Substitutions in an antibody Fv against a Devosia GreA/GreB domain protein

Target, the transcription elongation factor GreA/GreB C-terminal domain-containing protein from Devosia: MITSARPLLSRRDHAILTGIATQGGLGSPAYFRQLLEKLQNALVLEVEAIEPELATLGSLVRYRVNGGRAREHLLCLSPQHTDRQQGLSIKSHRGLALLGMAEGQIFAAPASDPEHPEAVELEMVLFQPEADGALVRCDYDRLQRHGT

Starting Fv: VH: QVQLVQSGGEVKKPGASVKVSCKASGYNFKSLTLSWVRQAPGQGLEWMGWIVFRKGVTNYEQKFQGRVTMTTDTSTGTAYMELRSLTSDDTAVYYCARMVFLDVGAYGIAGLDVWGQGTTVTVSS VL: DIQLTQSPDSLAVSLGERATINCKSSQSLLIELSPKSNLAWYQQKPGQPPKLLIYWASDRASGVPDRFSGSGSGTDFTLTISSLQAEDVAVYYCQQNSILSQTFGGGTKVDIK

Predicted starting complex, target first:
């Protein structure tokens, strides 16, 4: 069953998707529409509001397509920086659909046949960087060369 | 403030199994993912896999798939690594180490910032 | 799979002199949409576990003396000890980190000449 629930995006993930949307040379028109729709509908969350069941960039997710077999992939930006055996790029229709879903949600994603979109169901977030890692605060002040 | 304390050294015969423990103390172990890394005598570091405390989810290096089992006991904050069908090539010091992630920016880890003291496993025929 | 090649295998450096250790990755370690590379450096003294020195190729971990510095980007990385001290005798390892896998270099032994 396809849900109409709003995607929930961390500030980081929203910024990354916005960057992809502003680049030239996007893939198919269907991907671009899917991306803009997600950005338009998303609720942006601060890190403190992110629940462990939310699929974020860097999450290892278990999901199903059209009720098929369970698949387990790491949501990533580009396969060349991760183990390609387990990576699913958010630059793909399925990866984009999964980003910002909560466990149990089902989103429609464009398929190669635009008349038959895929139902993508997030079954479980197996690993979420925000919940399951020890987080190191990023030192953006040092990068901007403001005094310490 | 997080401390990882490992079980004591063990001597095993070929074909046996070993189970090394790693007890986390200090902070909230719900936000803890541990890597297991081993080091044979005179050799470098070799990553074996990681385990998430929250759901017990594991990811094993291909070389160890089928021989290694990593588990957690959330009531005691203890992780375990079991290696089966031991050979002399498994003689090594085994470490658990905390994976550190960033709270903003691009995805990925910064490294392994807290290490256990190591557990020496000797496999002698 | 990502392979890391460290050079040299060992080096001897006089007290107070500079030590330079290289690490080369078979694939780019650049983090997309970031100027950072996903490479860490560790120090391991005899009988001790490794200690994190550097992350993201150039950021020092807490408590690490400023004589340790990391540089490089993409595939070629360098750890520099600007003025070697007696307590710096150790083996140094580079490491690439991802959620799916981790790879260590072969190590570089640093001794006093």

Numbering is sequential along each chain. Binder residues carry VH or VL, and unprefixed residues are the target's. All structures and outcomes come from computation, with none measured by experiment.

The site includes a hydrophobic surface around L57, L74, L77 and F127, and the stretch from A131 to C138, which offers VH backbone hydrogen bonds and the acidic D132. Each mutant is compared with its parent, the best design so far.

Mutant 1. VL takes E to M at position 32 and L to T at position 33, in CDR-L1. Both old residues rest on L77, the glutamate also on H81 and the leucine on I16. Introducing the pair lowers predicted affinity, and the parent stays. No reliable binding pose emerges. The smaller, polar threonine may cover this hydrophobic patch poorly, but either substitution could be responsible.

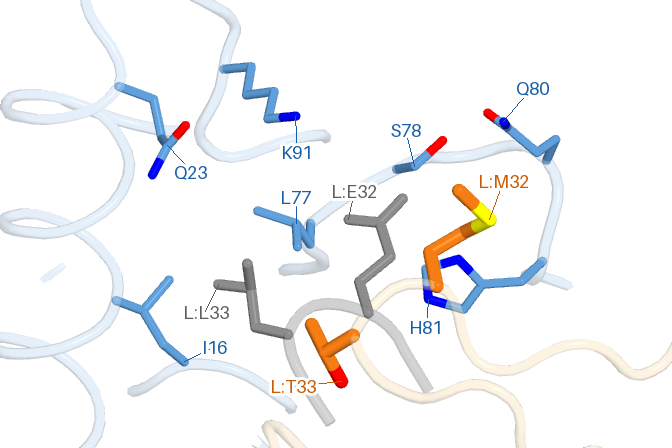
VL E to M at 32 and L to T at 33 near I16, L77 and H81, with old side chains gray, new ones orange and target residues blue. These views use one predicted model apiece and draw its polar contacts as dashes; some don't hold up in repeat predictions, and the text doesn't count them.

Mutant 2. VH takes D to W at position 103 and G to Q at position 105, in CDR-H3. The aspartate contacts L135 and R137 and hydrogen-bonds to the V136 and C138 backbone; the glycine grazes R12 and Y140. The computed consequence is that binding holds, and the parent stays. Tryptophan meets R12, L135 and Y140 and hydrogen-bonds to E130, while glutamine only brushes R12. New packing may offset the lost backbone bonds.

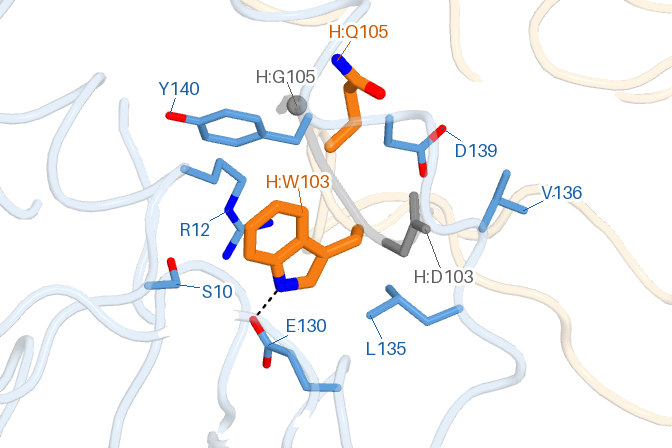
VH D to W at 103 and G to Q at 105, with R12, E130 and Y140.

Mutant 3. The substitutions are R to S at VH position 98, which lies against A134, and I to L at VL position 99, which contacts G58, L74 and F127. Should they be adopted, the target is expected to be held about equally tightly, so neither is kept. Serine makes no lasting contact and leucine retains only F127, suggesting some tolerance at both positions.

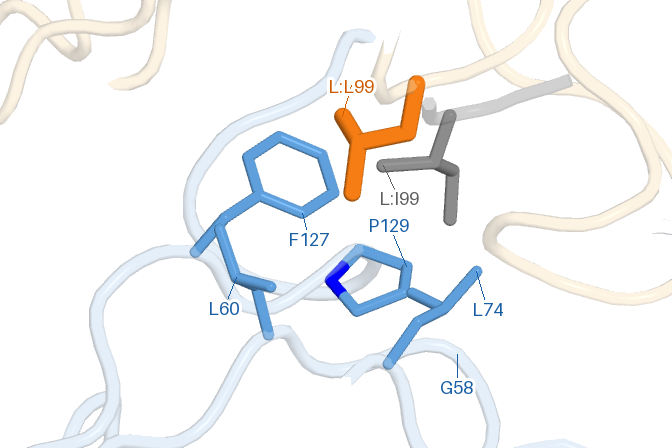
VL I to L at 99, with G58, L74 and F127.

Mutant 4. VH takes T to R at position 33 and W to F at position 50. The threonine hydrogen-bonds to the D132 backbone, and the tryptophan leans on F127. Relative to the parent, the pair makes a far poorer predicted binder and is dropped. No dependable pose is found. Arginine may be too bulky for this close backbone approach, though its effect is not isolated.

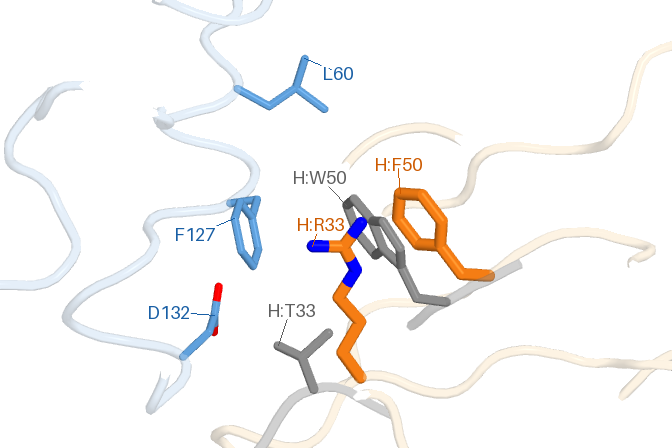
VH T to R at 33 and W to F at 50, with L60, F127 and D132.

Mutant 5. VH takes L to F at position 32, which grazes D132, and V to I at position 100, which sits against V136. The pair leaves the modelled association essentially unaltered, and the parent stays. Both new residues keep the same partners, so the added bulk apparently finds little more to cover.

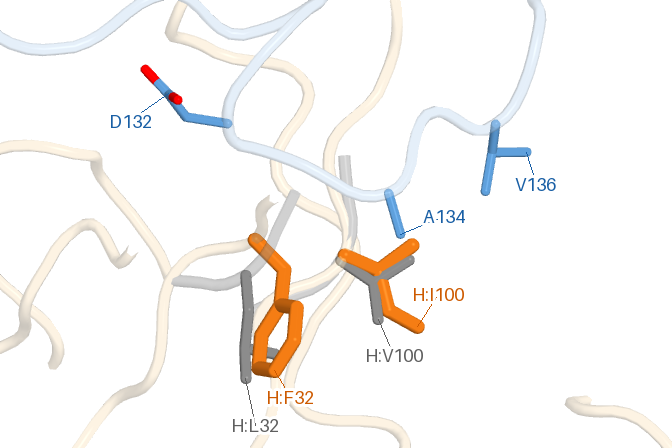
VH L to F at 32 and V to I at 100, with D132 and V136.

Mutant 6. VL takes Q to R at position 27, a CDR-L1 residue just reaching Q80. Carrying it, the Fv is about unchanged in predicted binding, and the parent stays. Arginine skims T82 and D83 without forming a salt bridge, probably too peripheral to matter.

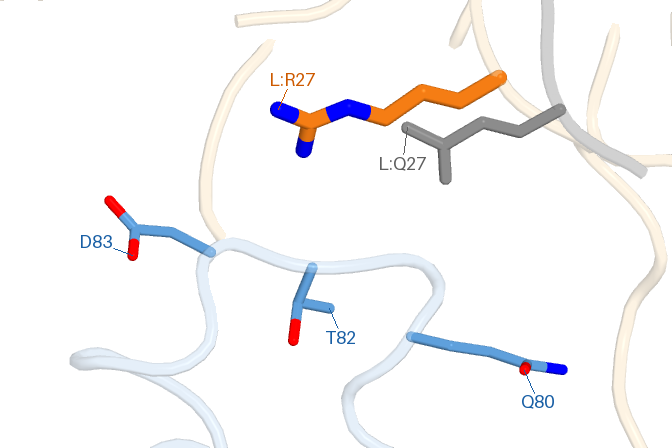
VL Q to R at 27, with Q80, T82 and D83.

Mutant 7. VH takes V to L at position 100, beside V136. Introducing it keeps predicted affinity about level, and valine is retained. Leucine reaches A134 as well as V136, while VL K36 loses L143. Valine, isoleucine and leucine all seem adequate for this small nonpolar surface.

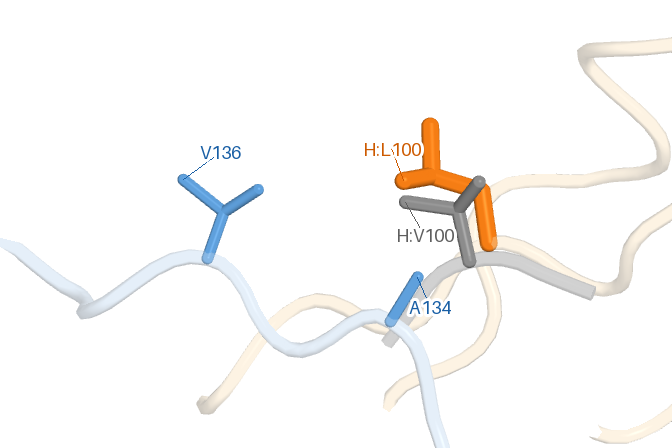
VH V to L at 100, with A134 and V136.

Mutant 8. VH takes S to R at position 31, which hydrogen-bonds to the A131 backbone, and D to S at position 103, which engages L135 through C138. The computed consequence is that binding improves, and this mutant becomes the parent. Arginine bonds to the E130 backbone, serine only brushes C138, and VH Y27 gains A134. Adding a positive charge and removing a negative one may suit the acidic E130 and D132, but neither substitution can be credited alone.

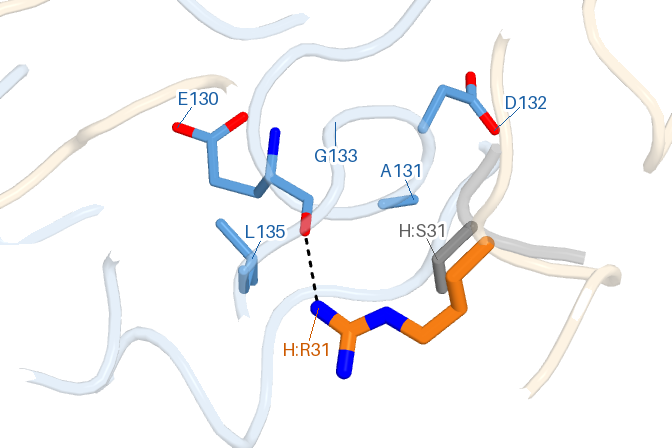
VH S to R at 31, with E130, A131 and D132.

Mutant 9. VH takes Y to P at position 107, where the CDR-H3 tyrosine rests on L57. Should it be adopted, the target is expected to be held more tightly, so it is carried forward. Proline keeps L57 and adds R12, and VH E61 gains a salt bridge to R84. The compact ring may fit more closely and stiffen the loop in a useful shape.

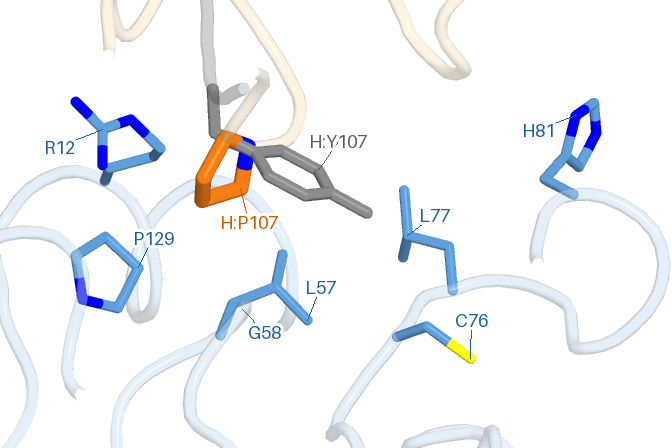
VH Y to P at 107, with R12, L57 and G58.

Mutant 10. VH takes V to T at position 57 and F to A at position 101. The valine contacts L126; the phenylalanine contacts F127, G133 and V136 and pairs with the A134 backbone. Relative to the parent, these make a better predicted binder, and both are kept. Threonine preserves the L126 packing and adds a hydrogen bond to its backbone, while alanine settles against P129 and G133. The hydroxyl, a less crowded CDR-H3, or both may explain the gain.

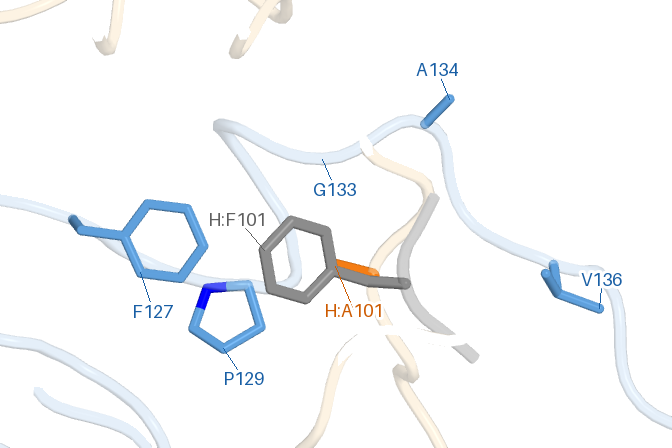
VH F to A at 101, with F127, P129 and G133.

Mutant 11. VH takes F to L at position 53 and L to F at position 102, neither of which touches the target consistently in the parent. The pair does not appreciably alter the modelled association and is set aside. VH L53 remains out of contact, and VH F102 merely skims L135 and D139. VH S103 gains R12 and Y140, with no evident benefit.

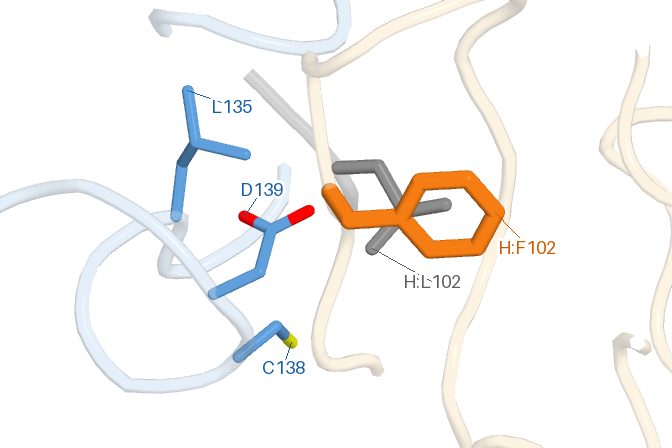
VH L to F at 102, with L135, C138 and D139.

Mutant 12. The substitutions are R to E at VH position 31, which engages the E130 backbone and A131, and I to R at VL position 99, which covers G58, L74 and F127. Carrying both, the Fv is severely impaired in predicted binding, and the parent stays. The pose shifts, leaving glutamate grazing A131 through A134 and arginine grazing D83. Repulsion near D132 and a charge on a hydrophobic patch are both plausible causes.

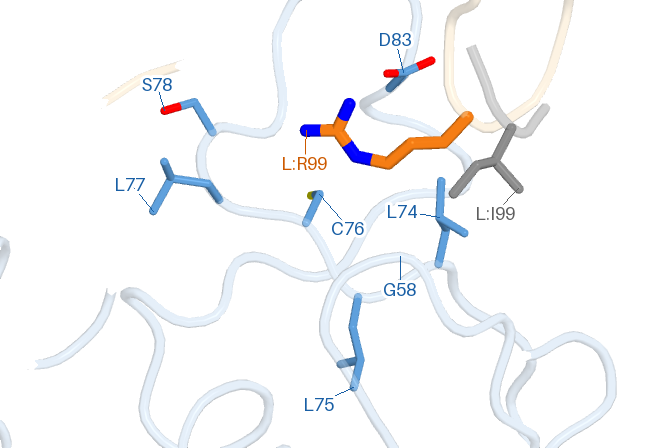
VL I to R at 99, with G58, L74 and D83.

Mutant 13. VH takes A to P at position 101, which lies against P129 and G133. Introducing it sharply lowers predicted affinity, so alanine stays. The Fv moves on the target, proline contacts G133 and A134, and VH P107 loses L57. Since both phenylalanine and alanine are accommodated, the likely problem is proline's restricted backbone and missing amide hydrogen rather than its size.

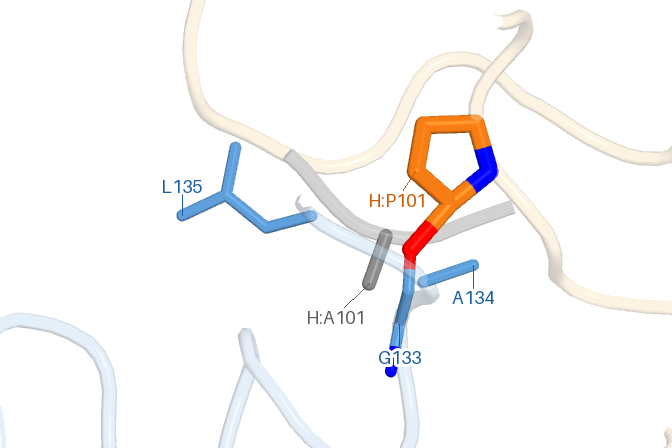
VH A to P at 101, with G133, A134 and L135, the old binder overlaid on the new pose.

Mutant 14. VH takes R to K at position 54 and L to F at position 102. The arginine contacts P52, bonds to the V125 backbone and forms a salt bridge with D132; the leucine has no stable partner. The computed consequence is that binding improves, and both are kept. Lysine makes no lasting contact and phenylalanine brushes L135 and V136, but VH R31 and VH L32 gain backbone pairing with A134 and D132, respectively. The same phenylalanine brings no gain in mutant 11, which points to the lysine, alone or in combination. Releasing the arginine may let CDR-H1 settle closer.

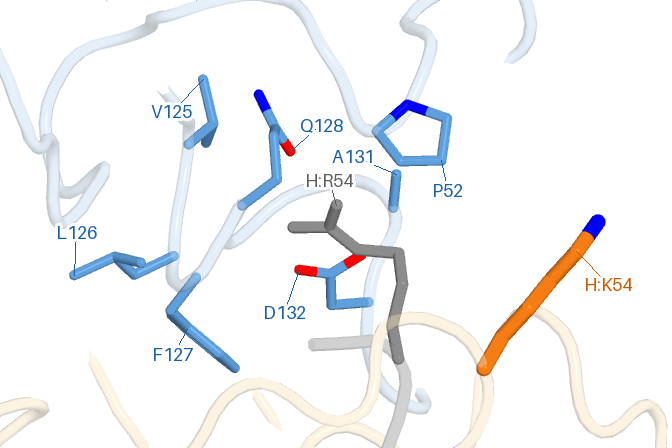
VH R to K at 54, with P52, V125 and D132.

Mutant 15. VH takes V to R at position 52, which touches D132, and R to H at position 98, which touches A134. Should they be adopted, the target is expected to be held far more weakly, so the parent stays. The new arginine forms a salt bridge with D132 and bonds to the backbone of P52, V125 and L126, while VH H98, VH Y27 and VH R31 all lose A134. The added contacts do not explain the result; the cost of burying arginine or the loosened hold on A134 might.

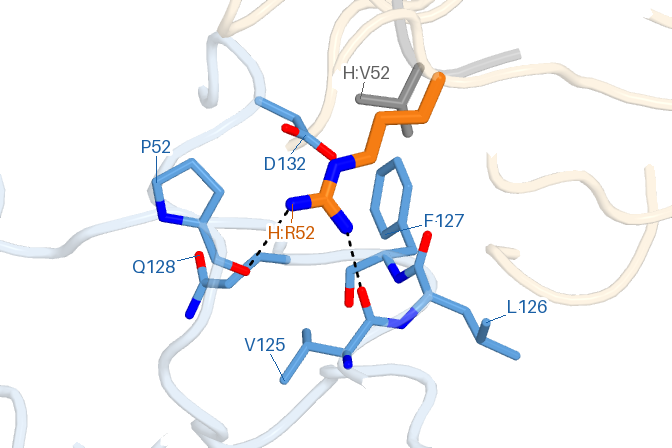
VH V to R at 52, with P52, V125, L126 and D132.

The best design overall is mutant 14, predicted to bind far better than the starting Fv. It carries the substitutions of mutants 8, 9, 10 and 14, all in VH.

Final Fv: VH: QVQLVQSGGEVKKPGASVKVSCKASGYNFKRLTLSWVRQAPGQGLEWMGWIVFKKGTTNYEQKFQGRVTMTTDTSTGTAYMELRSLTSDDTAVYYCARMVAFSVGAPGIAGLDVWGQGTTVTVSS VL: DIQLTQSPDSLAVSLGERATINCKSSQSLLIELSPKSNLAWYQQKPGQPPKLLIYWASDRASGVPDRFSGSGSGTDFTLTISSLQAEDVAVYYCQQNSILSQTFGGGTKVDIK

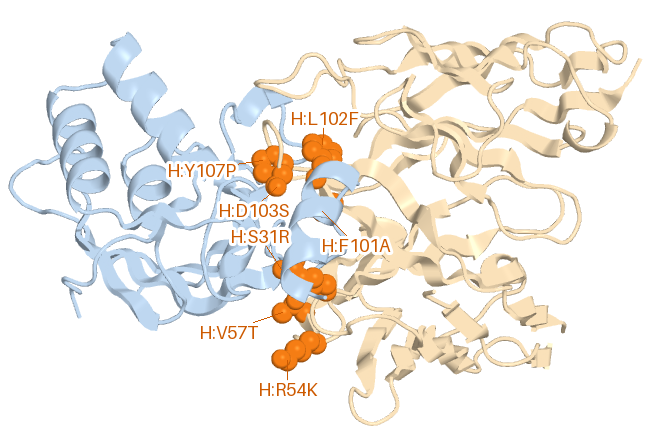
The final complex, with the target pale blue, the binder pale orange and side chains that differ from the start as orange spheres.

The predictions favor a binder that hydrogen-bonds to the target backbone from E130 to V136, here through VH R31, VH L32, VH T33 and VH A101. In CDR-H3 they favor proline at VH 107 and accept a medium aliphatic residue at VH 100. Arginine at VH 31, lysine at VH 54, threonine at VH 57 and small residues at VH 101 and 103 are favored as parts of paired substitutions. The hydrophobic surface appears to want nonpolar cover, with VH W50 and VL I99 on F127 and VL L33 on I16 and L77.

The predictions argue most directly against proline at VH 101. Paired substitutions also caution against glutamate at VH 31, arginine at VH 33, VH 52 or VL 99, and replacing VL E32 and VL L33 together. Extra side-chain contacts alone do not ensure tighter predicted binding.